Substitutions in a minibinder against an Amycolatopsis acidiphila subtilisin inhibitor domain-containing protein

Target sequence: MVVLPHAASAAEPEQALVHASPQNDCKLNVRAGADVGSTLLATLSCTNYTTCVSATDVPCGPYATGGVYTCVGSDGKQLTDNRWAEVAWRAPQKSYVAVGCAVFRA

Starting minibinder sequence: SKLEKLIKALMKLIGKESAESYAKRIVNQLKKEELEKGKVSRAKAIQMTNELLQDAKEAKKSKKDKAFIEKLFEAVTKKIEKWFKENQ

Co-folded model of the target and the binder:
């Protein structure tokens, strides 16, 4: 019998979904490395999406520091950042998306 | 089983001529995952679906055919997400 005084287990993580944002023309590049110069594996969209590799409290985290990129952030303004997230595109190949350009949702 | 309801819903999509081979392959992979691991994770189900339908979209030449594949992906993933919310 599992009795919890509070439902903290409702926050049991599972891999977030990752997709493009409309502010970036519904395009999100998936790359073989954490760098805009890395091989382009696929371009996700607002409707063609995948999942994060990890299931942590930070969506798609922990992030890797990699190459600098520029895109439109969630506030609709230009964002320059260097954080990358590993996504599950085609195992076992590692693949990454630019964190600031992606939308993560449960 | 609860997964059988999802499989049946996806099998109905197979009856649509232009979607049959894609939906059938998704169903077969879901059945394999269930047999091998006893359950299917949301992450794996979505990864398999995206991998298949992105390949299908890239193989199409016209914007109309690509748009159809995107709508099929949307329908399939909505059923997968709904099933996991209701049965987990």
């Amino acid at each position: 019998m599992v009795v919890l005084p509070h439902a903290a287990s409702a926050a049991e993580p599972e891999q977030a979904l990752v997709h493009a944002s409309p502010q970036n023309d519904c395009k999100l590049n998936v790359r073989a490395g954490a760098d805009v110069g890395s091989t382009l594996l696929a371009t996700l969209s607002c409707t063609n999406y995948t999942t994060c590799v990890s299931a942590t409290d930070v969506p798609c985290g922990p992030y890797a520091t990699g190459g600098v990129y520029t895109c439109v952030g969630s506030d609709g303004k230009q964002l320059t950042d260097n954080r990358w997230a590993e996504v599950a595109w085609r195992a076992p190949q590692k693949s990454y998306v630019a964190v600031g350009c992606a939308v993560f949702r449960a | 089983s609860k997964l059988e309801k999802l499989i049946k819903a996806l099998m109905k999509l197979i009856g649509k001529e232009s979607a049959e081979s894609y939906a059938k392959r998704i169903v077969n992979q879901l059945k394999k995952e269930e047999l091998e691991k006893g359950k299917v994770s949301r992450a794996k189900a979505i990864q398999m679906t995206n991998e298949l339908l992105q390949d299908a979209k890239e193989a199409k030449k016209s914007k109309k055919d690509k748009a159809f594949i995107e709508k099929l992906f949307e329908a399939v993933t909505k059923k997968i997400e709904k099933w996991f919310k209701e049965n987990q």

All structures and effects on binding described here were computed, not measured in an experiment.

The starting design served as the first template, meaning the best design so far. The first candidate carried Q54E in binder helix 3, where the glutamine had rested against target W89. Predicted affinity decreased. The complex could not be modelled reliably, so a penalty for placing an acid beside the tryptophan was only a possibility.

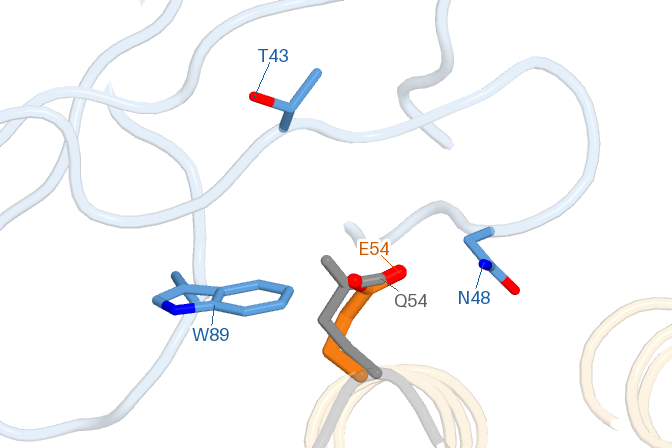
Q54E is overlaid on the template's pose near target N48 and W89, with the old side chain gray, the new one orange and target residues blue. In every panel, a dashed line is a polar contact in that particular model; some don't hold up in repeat predictions, and the text doesn't count them.

Q47W replaced another helix 3 glutamine, which had contacted target A88. The substitution was predicted to be harmful. No dependable pose emerged, perhaps because the indole was too bulky for this site.

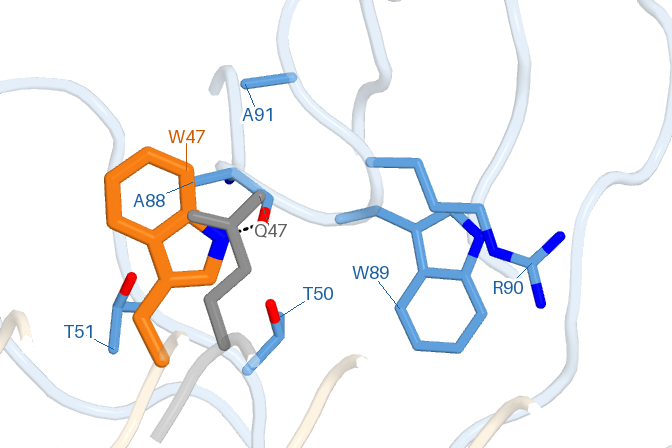
Q47W is shown with target T50, T51 and A88.

Q47T changed the same neighbor of target A88 and was paired with K57E, at a lysine without a lasting target contact. The pair was computed to be unfavorable. The binder's placement was uncertain, and neither substitution could be blamed individually.

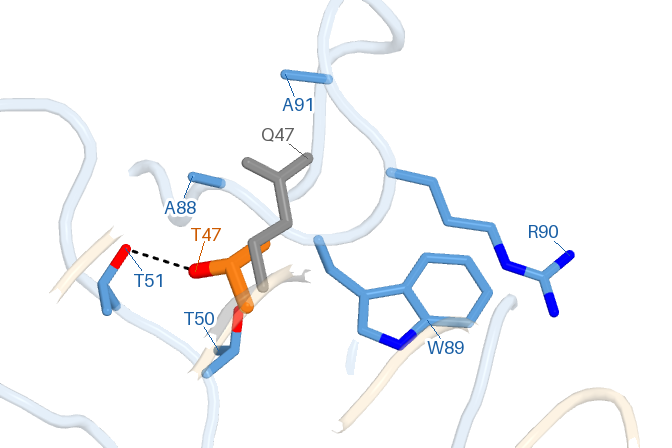
Q47T appears beside target T50, T51 and A88.

S21K altered a helix 2 serine that had no stable contact with the target. Predicted affinity increased greatly, and this candidate became the template. The lysine made no stable contact either, but binder Q47 now packed against target T50 and hydrogen-bonded to it and to the T51 backbone. The benefit was probably indirect, possibly because lysine favors a helix more than serine does.

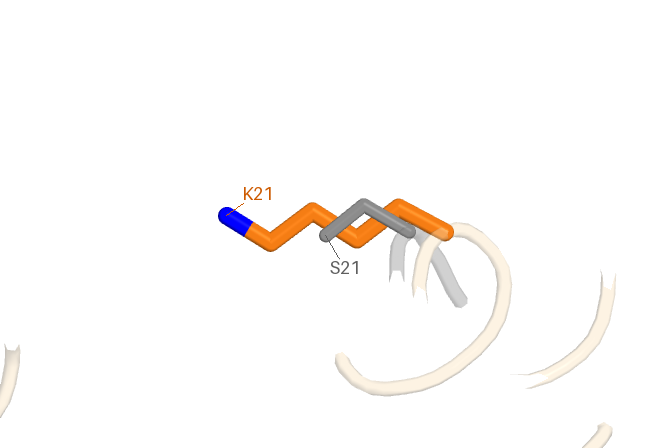
S21K is shown with no target residue close enough to draw.

A43F and E81F came together. Binder A43 had touched target Q15 and T51, while E81 in helix 4 had contacted target L17, hydrogen-bonded to Y49 and formed a salt bridge with R105. The candidate was predicted to be strongly deleterious. It gave no trustworthy pose, leaving crowding at position 43 and loss of the glutamate's polar bonds both plausible.

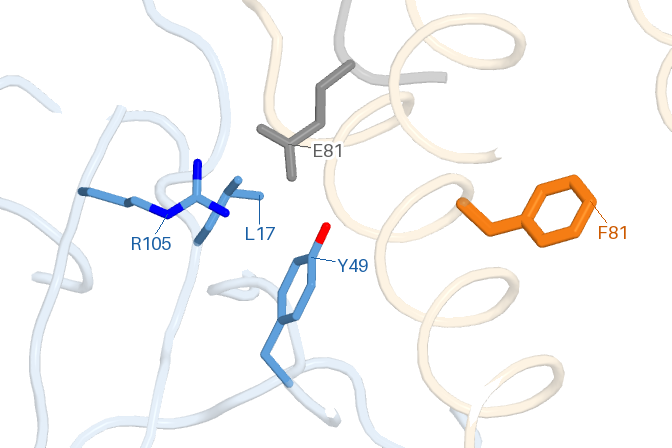
E81F is overlaid on the template's pose near target L17, Y49 and R105.

E74S and T77R changed helix 4 residues that had lain against target T47 and Y49, respectively. Predicted affinity fell sharply. The serine only grazed target T47, while the arginine hydrogen-bonded along target T47, N48 and Y49. Binder Q47 lost its hold on target T50 and T51, which may have outweighed the new bonds.

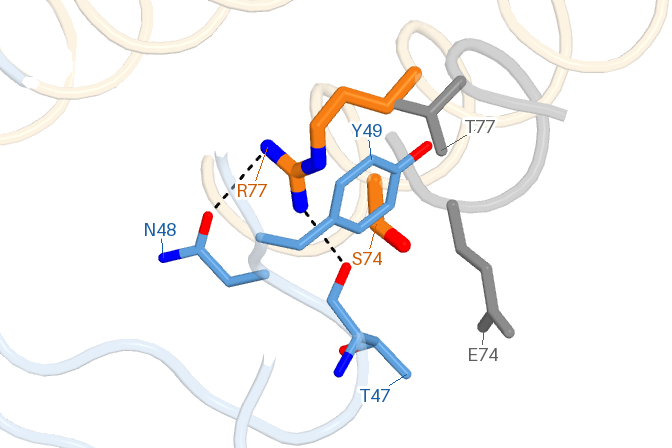
T77R and E74S are drawn with target T47, N48 and Y49.

Q47N shortened the glutamine that had hydrogen-bonded to target T50 and the T51 backbone and touched A88 and W89. This was computed to be highly unfavorable. The asparagine bonded to both threonines and kept the A88 contact, but missed the T51 backbone. Binder N50 and E51 also lost hydrogen bonds to target N48 and R90, suggesting that the shorter amide unsettled its neighbors.

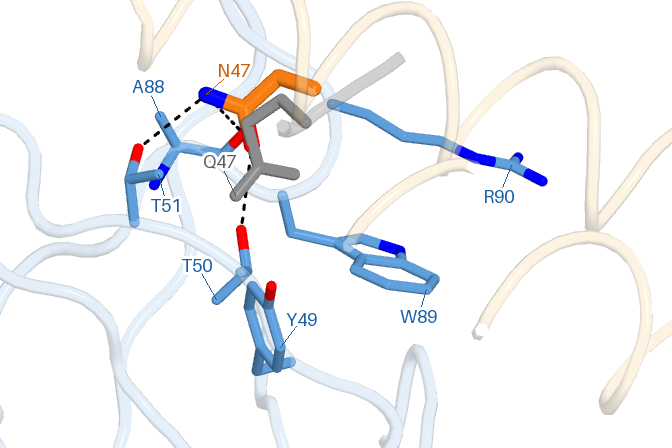
Q47N is shown among target T50, T51, A88 and W89.

Q54H put an imidazole in place of the glutamine lying against target W89. It was predicted to be neutral and was not kept. The histidine preserved that contact, and gains elsewhere, including binder F73 against target T47, apparently balanced losses around target N48.

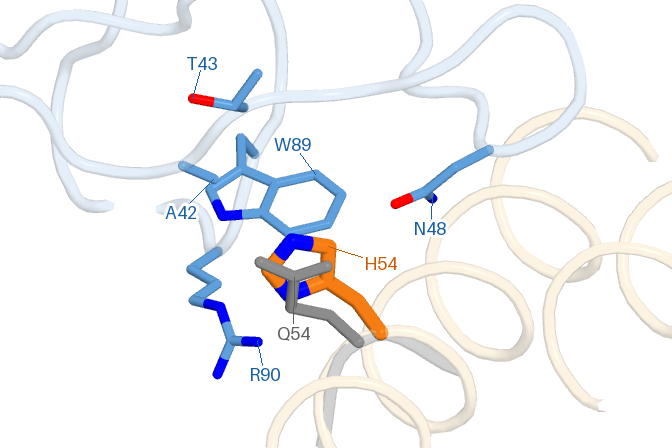
Q54H appears near target A42, N48 and W89.

Q47N and Q54H were then combined, replacing the glutamine bonded to target T50 and T51 and the one resting on W89. The pair was predicted to be beneficial, and both joined S21K in the template. Binder N47 now reached the target T51 backbone as well as both threonine side chains, H54 touched target A42 and W89, and N50 kept its bonds to target N48. Since neither substitution had helped alone, the histidine probably allowed a seating that suited the shorter amide.

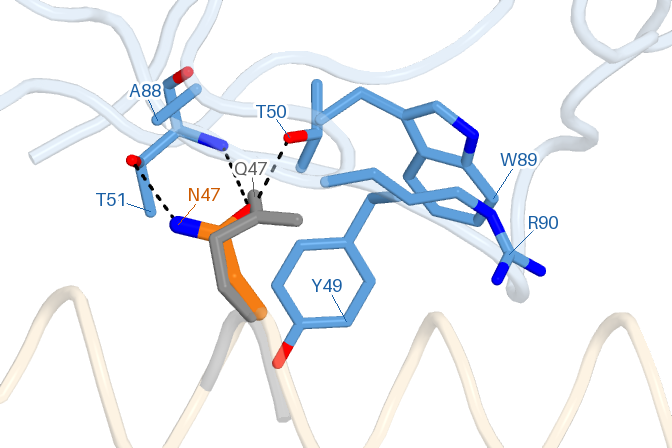
Q47N is drawn beside target T50, T51 and A88.

N50S replaced a helix 3 asparagine that had hydrogen-bonded to target N48 and the Y49 backbone and packed against Y49. It was expected to reduce affinity. The serine kept bonds to both residues but packed against target W89 instead, and binder E70 and E81 lost bonds to target T47 and Y49. The smaller side chain seemed to hold this target loop less well.

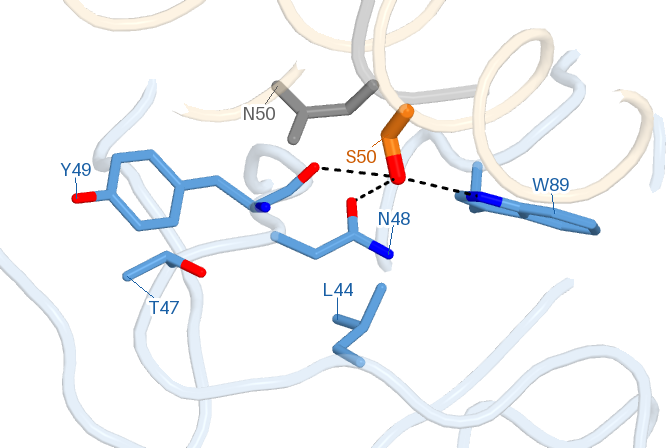
N50S is shown with target N48, Y49 and W89.

H54M and E74S changed the histidine touching target A42 and W89 and the glutamate against target T47. Predicted affinity dropped steeply. The methionine retained only W89, while the serine added a bond to the T47 backbone. Binder N47 lost its bond to the target T51 backbone, consistent with a reliance on H54, although the substitutions were not separated.

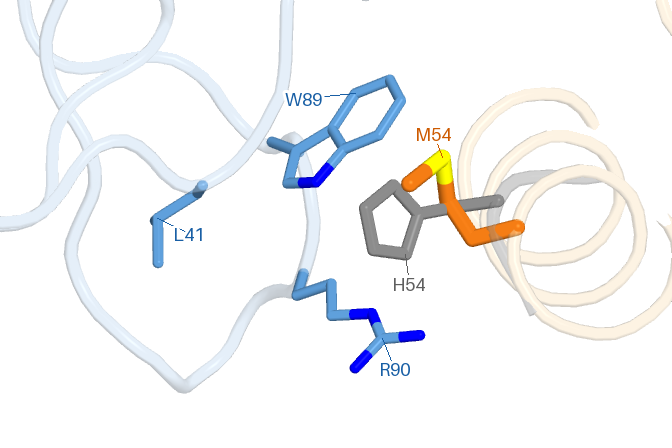
H54M is shown near target L41, W89 and R90, with the template overlaid on the new pose.

A43R replaced an alanine that had only brushed target Q15 and T51, and N87K an asparagine with no persistent target contact. Together they were predicted to be very harmful. The arginine lay against target Q15 and A88, and the lysine found no partner. The contacts did not explain the loss, though position 43 may have had little room for bulk.

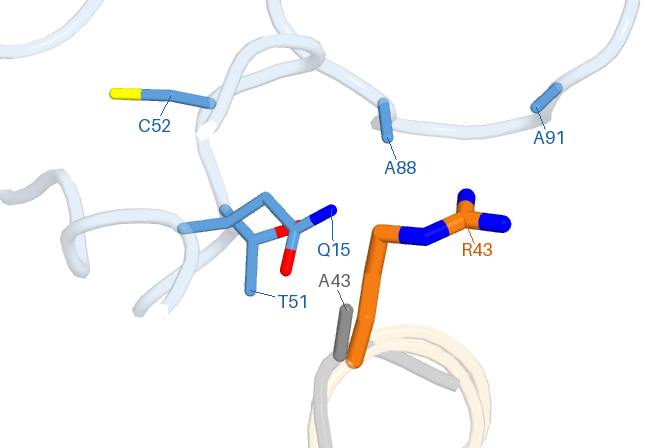
A43R appears with target Q15, T51 and A88.

E4K reversed a charge in helix 1, where the glutamate had no regular target partner. Predicted affinity was essentially unchanged, and the template was retained. The lysine also made no lasting contact, which probably explained the tolerance.

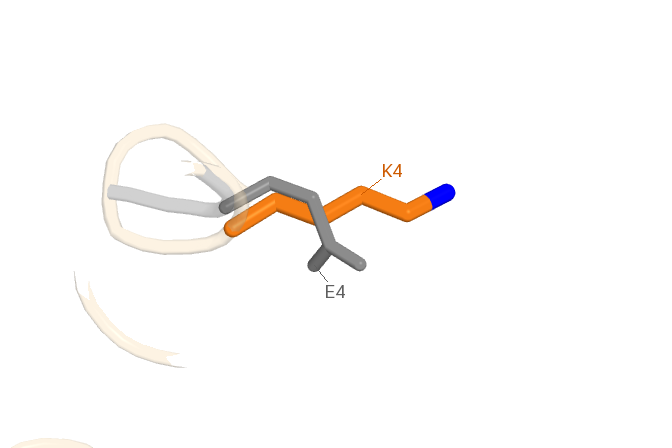
E4K is shown with no target residue within drawing range.

E51N replaced a glutamate that had touched target W89 and R90 and bonded to the R90 backbone, while H54Q removed the histidine against target A42 and W89. The candidate was computed to be unfavorable. The asparagine touched R90 but bonded to the W89 backbone, and the glutamine contacted only W89. Binder N50 lost its bonds to target N48, as it had when N47 was previously paired with Q54, suggesting that this pairing contributed.

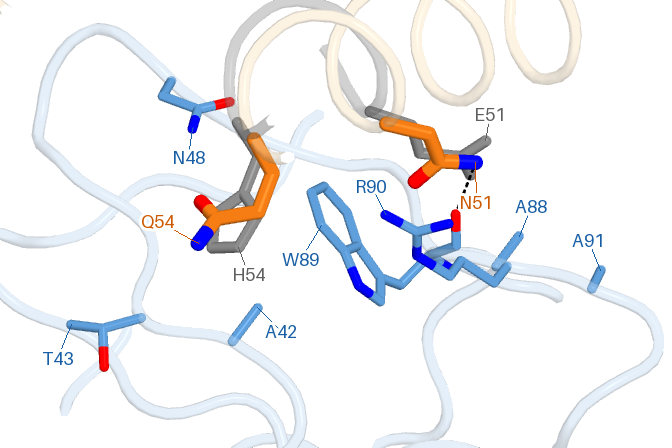
H54Q and E51N are drawn with target A42, N48, W89 and R90.

A19P and Q29E changed helix 2 residues that had no sustained target contacts. They were expected to enhance affinity, and both entered the template. Neither new residue engaged the target, but binder F73 settled against target T47 and N48, and E70 gained a backbone hydrogen bond to T47, while some other contacts with target N48 and Y49 disappeared. A shift in helix packing was a possible cause, attributable to neither substitution alone.

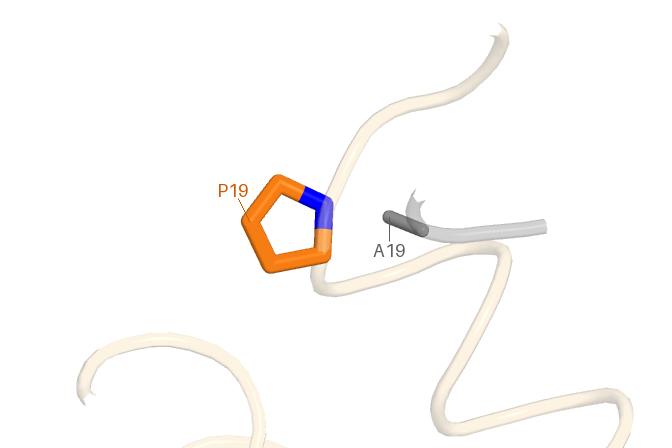
A19P is shown with the template overlaid on the new pose and no target residue nearby.

N47L replaced the asparagine bonded to target T50 and T51, and E74S the glutamate resting on target T47. The pair was predicted to be harmless but offered no gain and was not adopted. The leucine packed against target T50 and A88, and the serine still touched T47. Nonpolar packing may have compensated for the lost hydrogen bonds. The result also hinted that E74S had not driven the earlier losses.

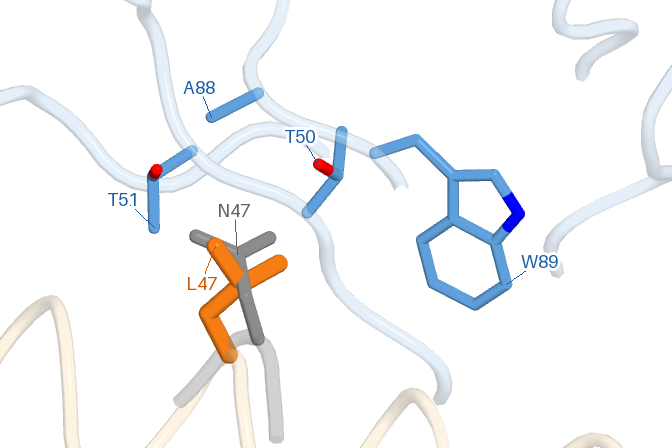
N47L appears beside target T50, T51, A88 and W89.

E70A truncated a helix 4 glutamate that had hydrogen-bonded to target S45 and T47. Predicted affinity decreased. The alanine scarcely reached T47, and its inability to accept bonds from these hydroxyl-bearing loop residues was the likely cost.

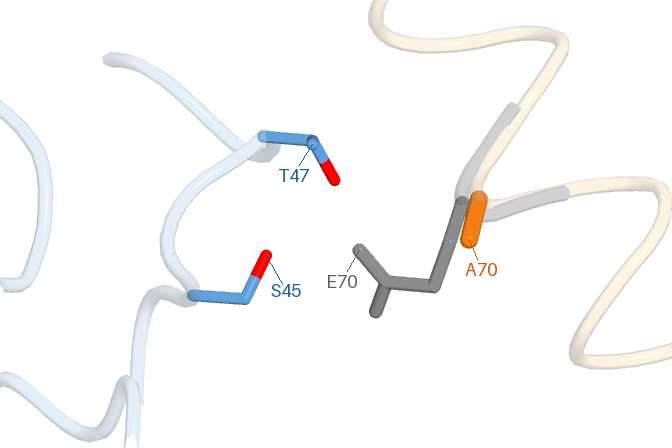
E70A is shown with target S45 and T47.

I46G removed the helix 3 side chain lying against target L17 and T51, while N47Q lengthened the amide bonded to target T50 and T51. The combination was predicted to be severely deleterious. The glycine merely skimmed target Y49, whereas the glutamine kept bonds to T50 and the T51 backbone. Lost hydrophobic packing and a more flexible helix were likely causes, though I46G was not tested alone.

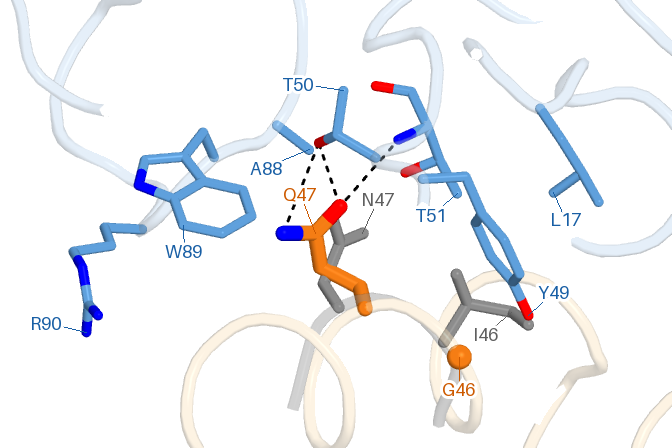
N47Q and I46G are drawn with target L17, Y49, T50 and T51.

I46E and E51Y replaced the isoleucine contacting target L17 and T51 and the glutamate contacting target W89 and R90. They were computed to be strongly unfavorable. No reliable pose was obtained. Burying a charge beside the target leucine could have been costly, but the bulky tyrosine might also have contributed.

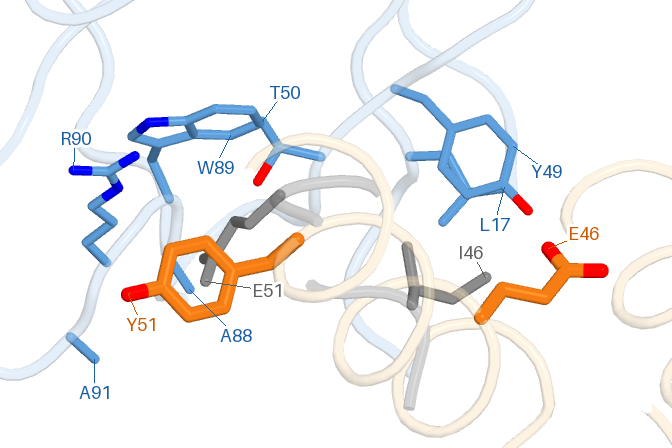
I46E and E51Y appear with target L17, Y49, W89 and R90.

The best design overall carried A19P, S21K, Q29E, Q47N and Q54H, and had a confidently modelled interface and much higher predicted affinity than the start.

Final sequence: SKLEKLIKALMKLIGKESPEKYAKRIVNELKKEELEKGKVSRAKAINMTNELLHDAKEAKKSKKDKAFIEKLFEAVTKKIEKWFKENQ

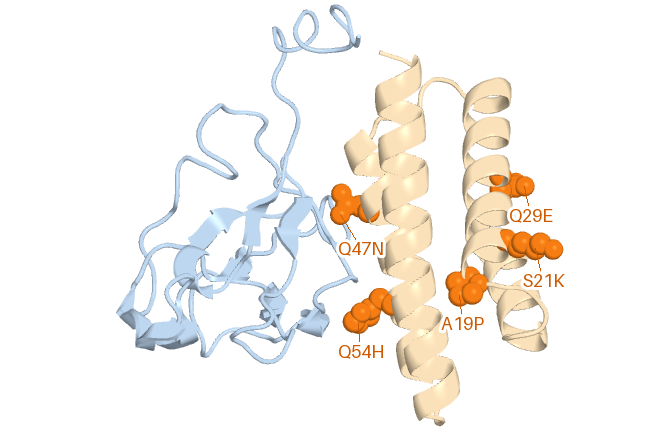
The final complex is shown with the target pale blue, the binder pale orange and the substituted side chains as orange spheres.

The predictions favored a binder that laid helices 3 and 4 against the target's loops. On helix 3, they favored hydrophobic I46 against target L17 and T51, an amide at position 50 for target N48 and Y49, and N47 bonded to target T50 and T51, provided H54 lay against target W89. Leucine was also tolerated at position 47 alongside E74S. Binder E51 contacted target W89 and R90, while R42 and D55, never varied, formed salt bridges with target E14 and R90. On helix 4, a hydrogen-bonding E70 was preferred for target S45 and T47, with F73, E74 and T77 packing along the same loop. Helix 2 substitutions helped without direct contact.

The predictions disfavored tryptophan at binder position 47, serine at 50, glutamate at 54 and alanine at 70. Paired substitutions argued, less conclusively, against bulky residues at 43, glycine or an acid at 46, and arginine at 77.